# Nanobody replacements against a Bacteroidales response regulatory domain

The target was a response regulatory domain-containing protein from Bacteroidales.

Target sequence: MEAAPNWSGKIILVVEDDKFTSFIIQNFLQKTQATIYSASNGEQAVELALKHQPDVILMDIKMPGISGIEATQRIREYMPNTIIIAQTAFVSETDKANAINAGCNEFITKPLSSEKVLGTIARYL

Starting nanobody, numbered sequentially along the chain: QVQLVESGGGLVQAGGSLRLSCAASGSLSSDNVMGWYRQAPGKQRELVAAIQSSGSTLYADSVKGRFTLSRDNAKNTVYLQMNSLKPEDTAVYYCNVYDGEYYWGQGTQVTVSS

All structures and binding effects described here came from computation, and none was measured.

## Trial 1: I51L and L58F

Both replacements were in the binder's CDR2, where Ile51 grazed the target's Phe23 and Leu58 packed against its Lys19 and Phe23. Given this pair, predicted binding dropped relative to the starting design.

The new residues kept the same partners, and contacts appeared elsewhere, including a hydrogen bond from binder Ser53 to target Asn27. The contacts did not explain the loss. The starting design remained the current lead.

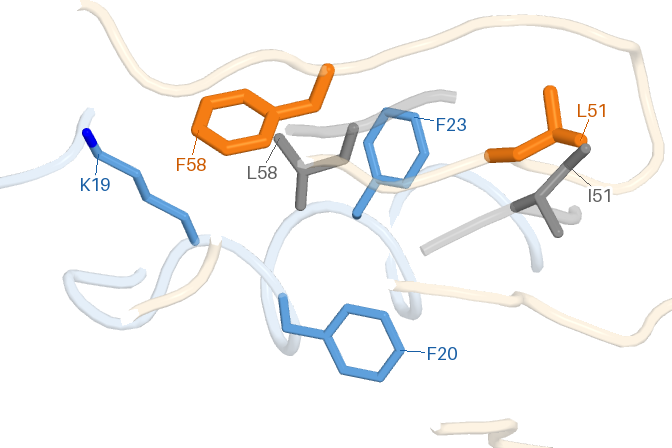
L58F and I51L near target Lys19, Phe20 and Phe23, with old side chains gray, new ones orange and target residues blue. Throughout, dashed lines are the polar contacts of just the one model drawn; the description keeps to bonds found in a majority of the models.

## Trial 2: D31Q and S54A

Binder Asp31, in CDR1, made a backbone hydrogen bond to target Asn27, while Ser54, in CDR2, brushed target Gln30. When these replacements were tried, binding fell, according to the model.

Gln31 kept the backbone bond and added a hydrogen bond to target Ser114, and Ala54 still brushed Gln30. An extra hydrogen bond may gain little when both partners must give up water to form it. Neither replacement was kept.

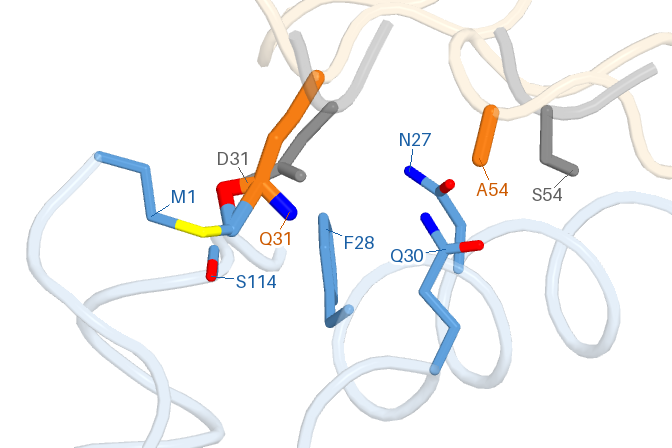
D31Q and S54A with target Asn27, Phe28, Gln30 and Ser114.

## Trial 3: G100I and Y102M

In the binder's CDR3, Gly100 lay at the edge of the target's Pro111 and Leu112, and Tyr102 packed against its Phe20. With both replacements in place, the target was predicted to be engaged about as well as by the current lead.

Ile100 only skimmed Pro111, while Met102 took over the Phe20 contact. A flexible, nonpolar methionine could apparently stand in for the ring there. The current lead did not change.

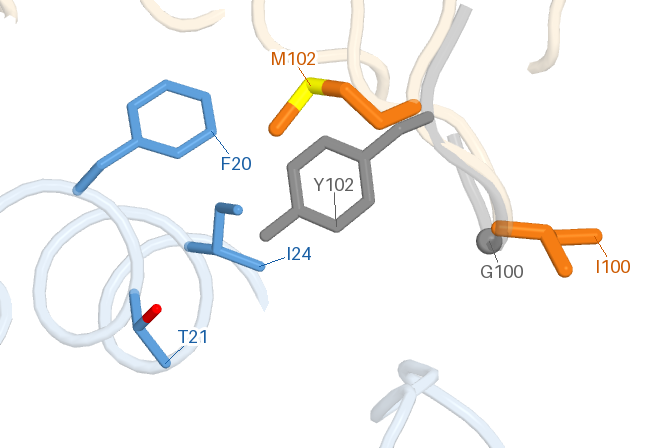
Y102M and G100I with target Phe20, Thr21 and Ile24.

## Trial 4: Q52M and T57Y

Binder Gln52, in CDR2, packed against target Phe23 and Asn27 and hydrogen-bonded to the Phe23 backbone. Thr57 had only a glancing contact with Phe23. For this pair, computed binding deteriorated versus the current lead.

Met52 preserved the packing but lost the hydrogen bond, and Tyr57 gained no real hold. Although binder Ser54 picked up a bond to target Gln30, the result suggested that a polar group at position 52 was useful. Both replacements were dropped.

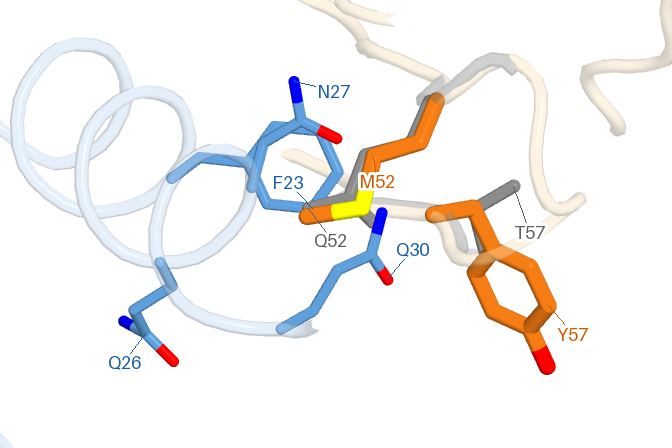
Q52M and T57Y with target Phe23, Gln26, Asn27 and Gln30.

## Trial 5: N96D and Y98L

In CDR3, binder Asn96 lightly touched target Phe20. Tyr98 packed against the target's Phe20 and Ile24 and hydrogen-bonded to the backbone of its Leu112. Predicted binding, given these replacements, dropped sharply.

The model could not place this variant reliably. Leucine lacks tyrosine's reach and hydroxyl, and Asp96 would put a charge beside a hydrophobic ring, so either could have been responsible. The current lead stood.

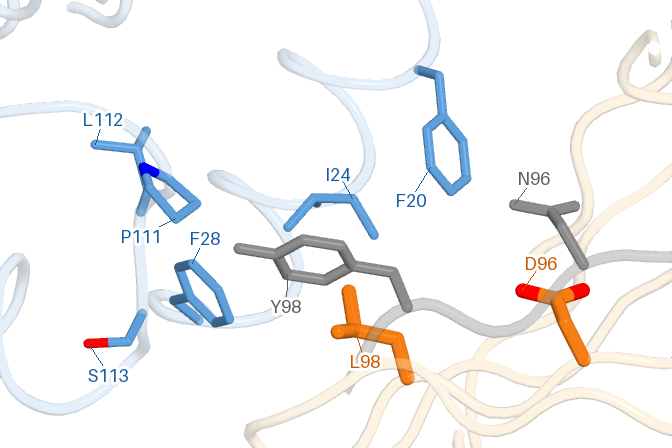
Y98L and N96D with target Phe20, Ile24, Pro111 and Leu112.

## Trial 6: A50W and Y98F

The small Ala50, in the binder's CDR2, sat against target Phe20 and Phe23, while Tyr98 bridged from target Phe20 and Ile24 to the Leu112 backbone. Once the pair was tried, binding fell steeply in the model.

No dependable complex emerged. Tryptophan probably needed more room than the two target rings allowed, and Phe98 had no hydroxyl to offer Leu112. The two effects could not be separated, and neither replacement was retained.

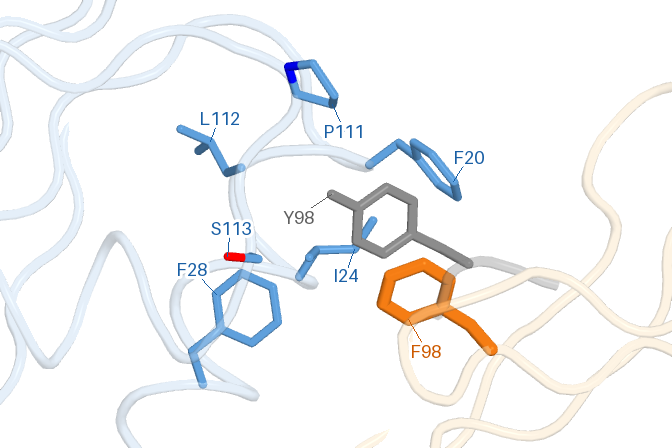
Y98F with target Phe20, Ile24, Pro111 and Leu112.

## Trial 7: D31L and L58V

Binder Asp31 supplied the backbone bond to target Asn27, and Leu58 rested on target Lys19 and Phe23. With these replacements in place, the target was predicted to be engaged far worse than by the current lead.

The binding geometry became uncertain, leaving no contacts to interpret. The shorter, beta-branched valine may have fitted Lys19 and Phe23 poorly, though Leu31 could also have contributed. The pair was discarded.

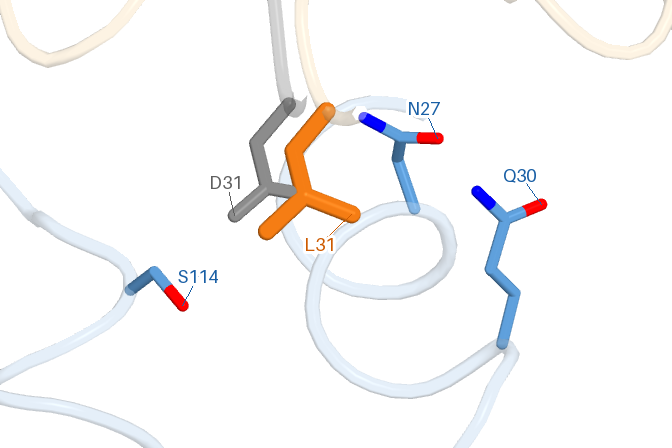
D31L with target Asn27, Gln30 and Ser114.

## Trial 8: A50V and L58F

Binder Ala50 and Leu58 both packed against target Phe23, with Ala50 also meeting Phe20 and Leu58 meeting Lys19. Here, modelled binding deteriorated greatly versus the current lead.

Again there was no trustworthy pose. L58F had allowed one in trial 1, which cast suspicion on Val50, or on enlarging both residues around the same target ring. The starting design was still the current lead.

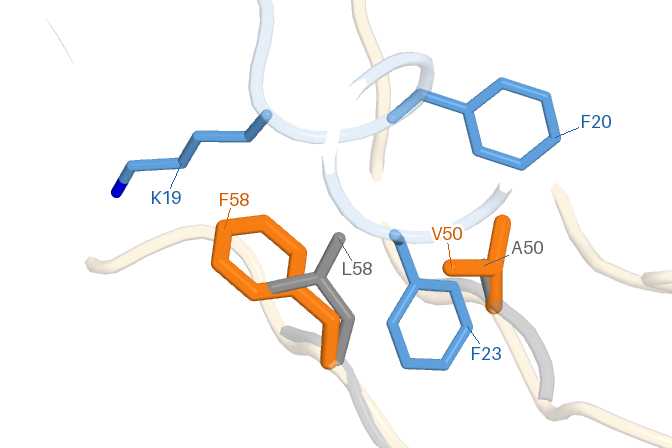
L58F and A50V near target Lys19, Phe20 and Phe23, with the variant laid onto the earlier design's pose.

## Trial 9: D31Y and Y102M

Binder Asp31 held target Asn27 through a backbone hydrogen bond, and Tyr102 lay against target Phe20. Given the two replacements, predicted binding rose substantially.

Tyr31 kept the backbone bond and added packing against target Phe28 and Ser114. Met102 maintained the Phe20 contact, while binder Val33 lost its packing on Asn27. Y102M had been part of a neutral pair in trial 3, so the new aromatic packing was the likelier cause, although it was never tested alone. This variant became the current lead.

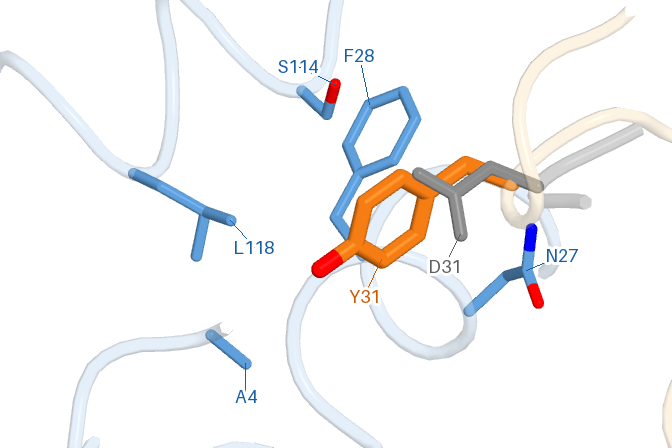
D31Y with target Asn27, Phe28, Ser114 and Leu118.

## Trial 10: Q52N and S54D

Binder Gln52 packed against target Phe23 and Asn27 and bonded to the Phe23 backbone, whereas Ser54 scarcely reached target Gln30. When these were tried, binding rose, according to the model.

The shorter Asn52 kept the packing and traded the backbone bond for hydrogen bonds to Asn27 and Gln30. Asp54 also bonded to Gln30. Together they seemed to complement the two amide side chains on this face of the target helix. Both joined the current lead.

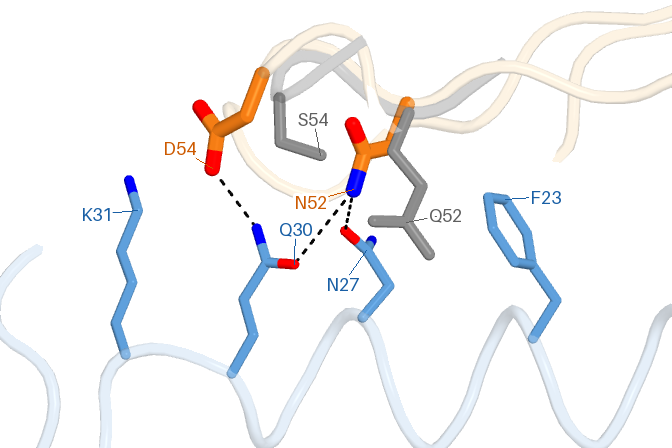
Q52N and S54D with target Phe23, Asn27, Gln30 and Lys31.

## Trial 11: Y31S and I51K

Binder Tyr31 packed against target Phe28 and Ser114 and made the backbone bond to Asn27. Ile51 was only marginally in contact with target Phe23. With these replacements in place, predicted engagement was much poorer than for the current lead.

The model found no convincing pose. Serine removed the ring, and lysine put a charge at a position that usually faces a nanobody's core, so both were plausible causes. Neither was carried forward.

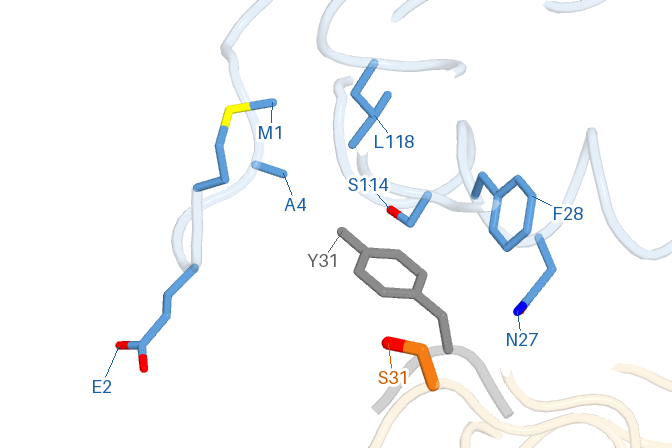
Y31S with target Asn27, Phe28, Ser114 and Leu118.

## Trial 12: S56K and G100D

Binder Ser56, in CDR2, grazed target Phe23 and Gln30, while Gly100, in CDR3, grazed target Pro111 and Leu112. For this pair, computed binding improved over the current lead.

Lys56 remained peripheral, and Asp100 now packed against target Ser113. That serine lies just before a helix, where a nearby negative charge can be favorable. This was only a possible explanation, since two residues changed together. Both entered the current lead.

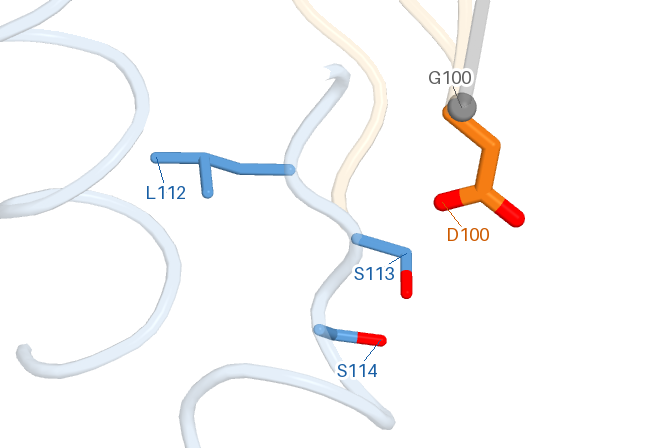
G100D with target Leu112, Ser113 and Ser114.

## Trial 13: Y31N and N52I

Binder Tyr31 rested on target Phe28 and Ser114, and Asn52 hydrogen-bonded to target Asn27 and Gln30. Predicted binding, given these replacements, dropped a long way.

Asn31 still touched Phe28 and bonded to Asn27 and Ser114, but with a much smaller side chain. Ile52 packed against Phe23 and Asn27 without hydrogen bonds. The binder also lost Asp54's bond to Gln30 and Val33's contact with target Ile24. Losing the ring and the polar network together probably explained the fall, and the current lead stayed.

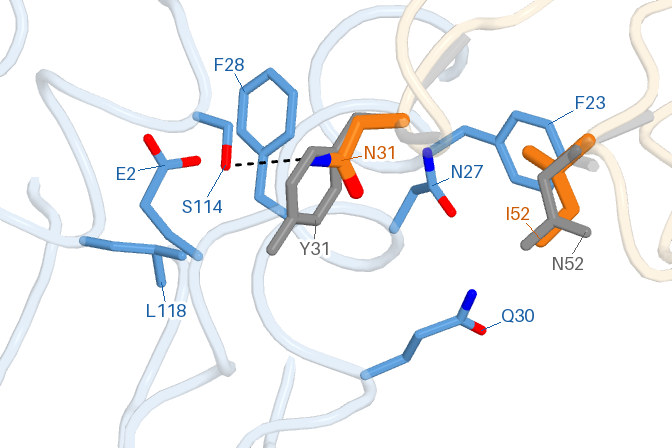
Y31N and N52I with target Phe23, Asn27, Phe28, Gln30 and Ser114.

## Trial 14: S30A and D100S

Binder Ser30, in CDR1, had no consistent target contact, and Asp100 packed against target Ser113. With the pair tried, binding held roughly steady in the model.

Ala30 reached the target's Met1, while Ser100 only brushed its Pro111, Leu112 and Ser113. Either the changes offset each other or neither mattered much, which weakened the case for Asp100 as the source of the gain in trial 12. The current lead kept Ser30 and Asp100.

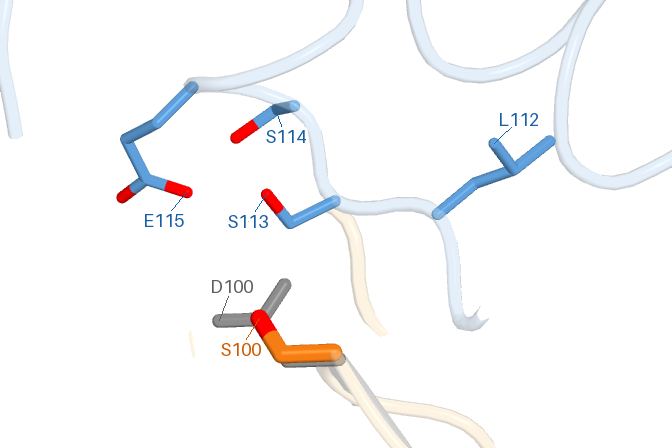
D100S with target Leu112, Ser113, Ser114 and Glu115.

## Trial 15: Y31D and M102H

Binder Tyr31 packed against target Phe28 and Ser114, and Met102 against target Phe20. With both replaced, the target was predicted to be engaged less well than by the current lead.

Asp31 touched Phe28 and bonded to Asn27 and Ser114, and His102 still met Phe20. However, binder Tyr37 lost its packing on Phe20, as did Asn52 on Asn27. The more polar side chains probably covered the target's rings less effectively. Neither replacement was kept.

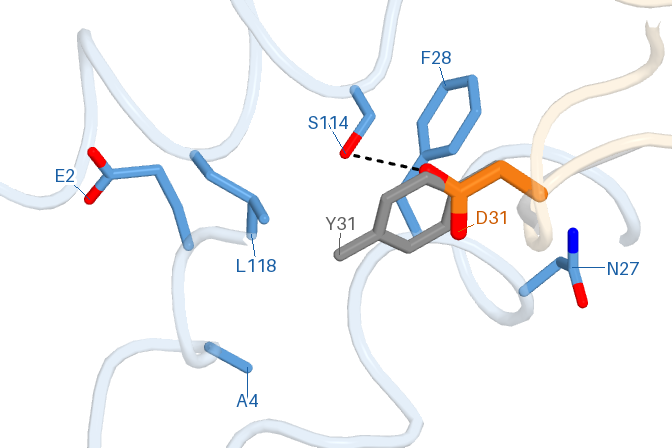
Y31D with target Asn27, Phe28, Ser114 and Leu118.

## Trial 16: N52S and D54S

Binder Asn52 packed against target Phe23 and Asn27 and bonded to Asn27 and Gln30, with Asp54 also bonding to Gln30. For the double serine variant, modelled binding deteriorated severely versus the current lead.

The nanobody adopted a different pose, with Ser52 against target Phe20 and Ser54 making no lasting contact. Polarity alone was apparently insufficient, perhaps because serine was too short to reproduce the network. The current lead was unchanged.

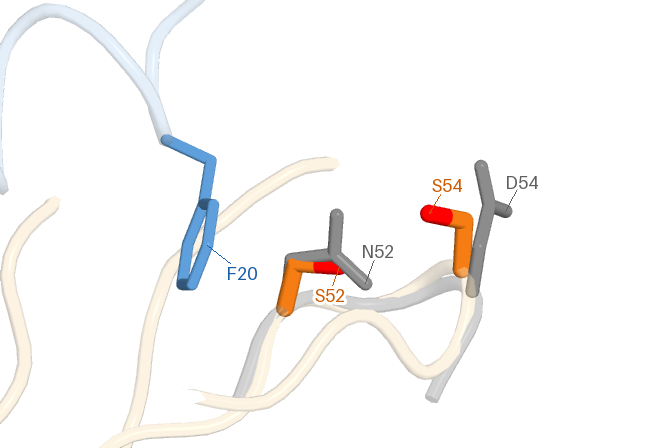
N52S and D54S with target Phe20, the old binder laid onto the new pose.

## Trial 17: S30W and Y31W

Binder Ser30 had no stable partner, while Tyr31 packed against target Phe28 and Ser114. Given two tryptophans here, predicted binding dropped markedly.

Trp30 contacted the target's Glu2 backbone, Ala4, Phe28, Gln30 and Lys31, and Trp31 kept tyrosine's contacts and added a bond to Ser114. But binder Val33 and Tyr37 came off target Phe20. Asp54 exchanged its Gln30 bond for a salt bridge to target Lys31, and binder Lys64 approached the like-charged target Lys19. The added bulk seemed to gain contacts at the edge while disturbing the center. Both were dropped.

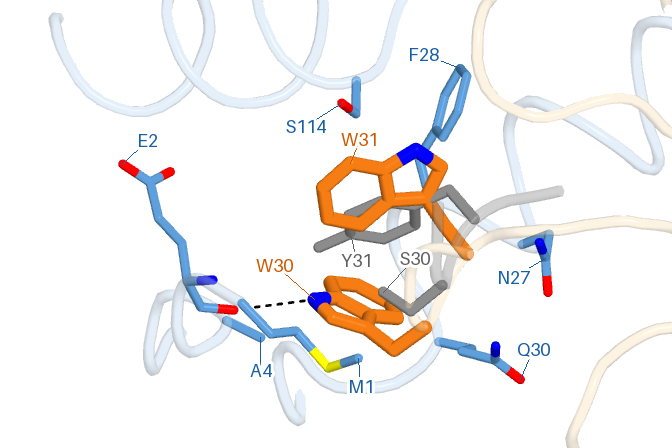
Y31W and S30W with target Glu2, Ala4, Asn27, Phe28, Gln30 and Ser114.

## Trial 18: A50Y and N52E

Binder Ala50 fitted against target Phe20 and Phe23, and Asn52 bonded to target Asn27 and Gln30. When these replacements were tried, binding fell heavily, according to the model.

The pose changed, putting Tyr50 on target Ile24 and Glu52 against target Phe28, with hydrogen bonds to Ser114. Crowding at position 50 would fit trials 6 and 8, though the longer, charged Glu52 may have shared the blame. Neither was kept.

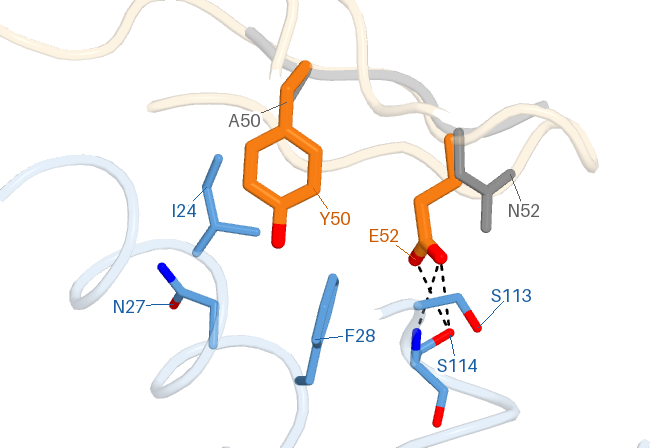
N52E and A50Y with target Ile24, Phe28 and Ser114, the old binder laid onto the new pose.

## The final design and what the target wants

The best design came from trial 12 and carried D31Y, Q52N, S54D, S56K, G100D and Y102M. It had a confidently modelled interface and was predicted to bind far better than the starting nanobody.

Final sequence: QVQLVESGGGLVQAGGSLRLSCAASGSLSSYNVMGWYRQAPGKQRELVAAINSDGKTLYADSVKGRFTLSRDNAKNTVYLQMNSLKPEDTAVYYCNVYDDEMYWGQGTQVTVSS

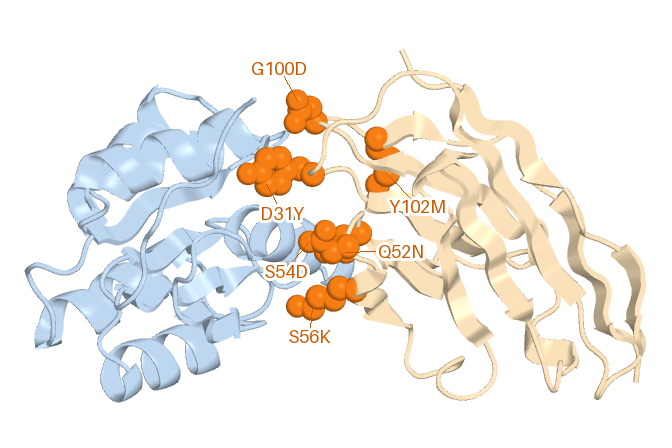
The final complex, with the target pale blue, the binder pale orange and side chains that differ from the start as orange spheres.

The predictions favored close, mostly nonpolar packing around the target's Phe20, Phe23 and Ile24, supplied by binder Val33, Tyr37, Leu47, Ala50, Leu58, Tyr98 and Met102. Position 50 appeared to need a small side chain and position 58 suited leucine. Tyrosine at 98 provided both a ring and a hydrogen bond to the target's Leu112 backbone.

Around that center, they favored tyrosine at binder position 31 against target Phe28 and Ser114, and the polar Asn52 and Asp54 pair facing target Asn27 and Gln30. Binder Asp61 added a salt bridge to target Lys19, while the individual value of Lys56 and Asp100 remained unclear.

With the caveat that every replacement was tested in a pair, the predictions argued against enlarging position 50, replacing Tyr31 or Tyr98, making position 52 nonpolar or very short, and crowding CDR1 with tryptophans. Extra contacts at the edge did not make up for loosening the packing on target Phe20.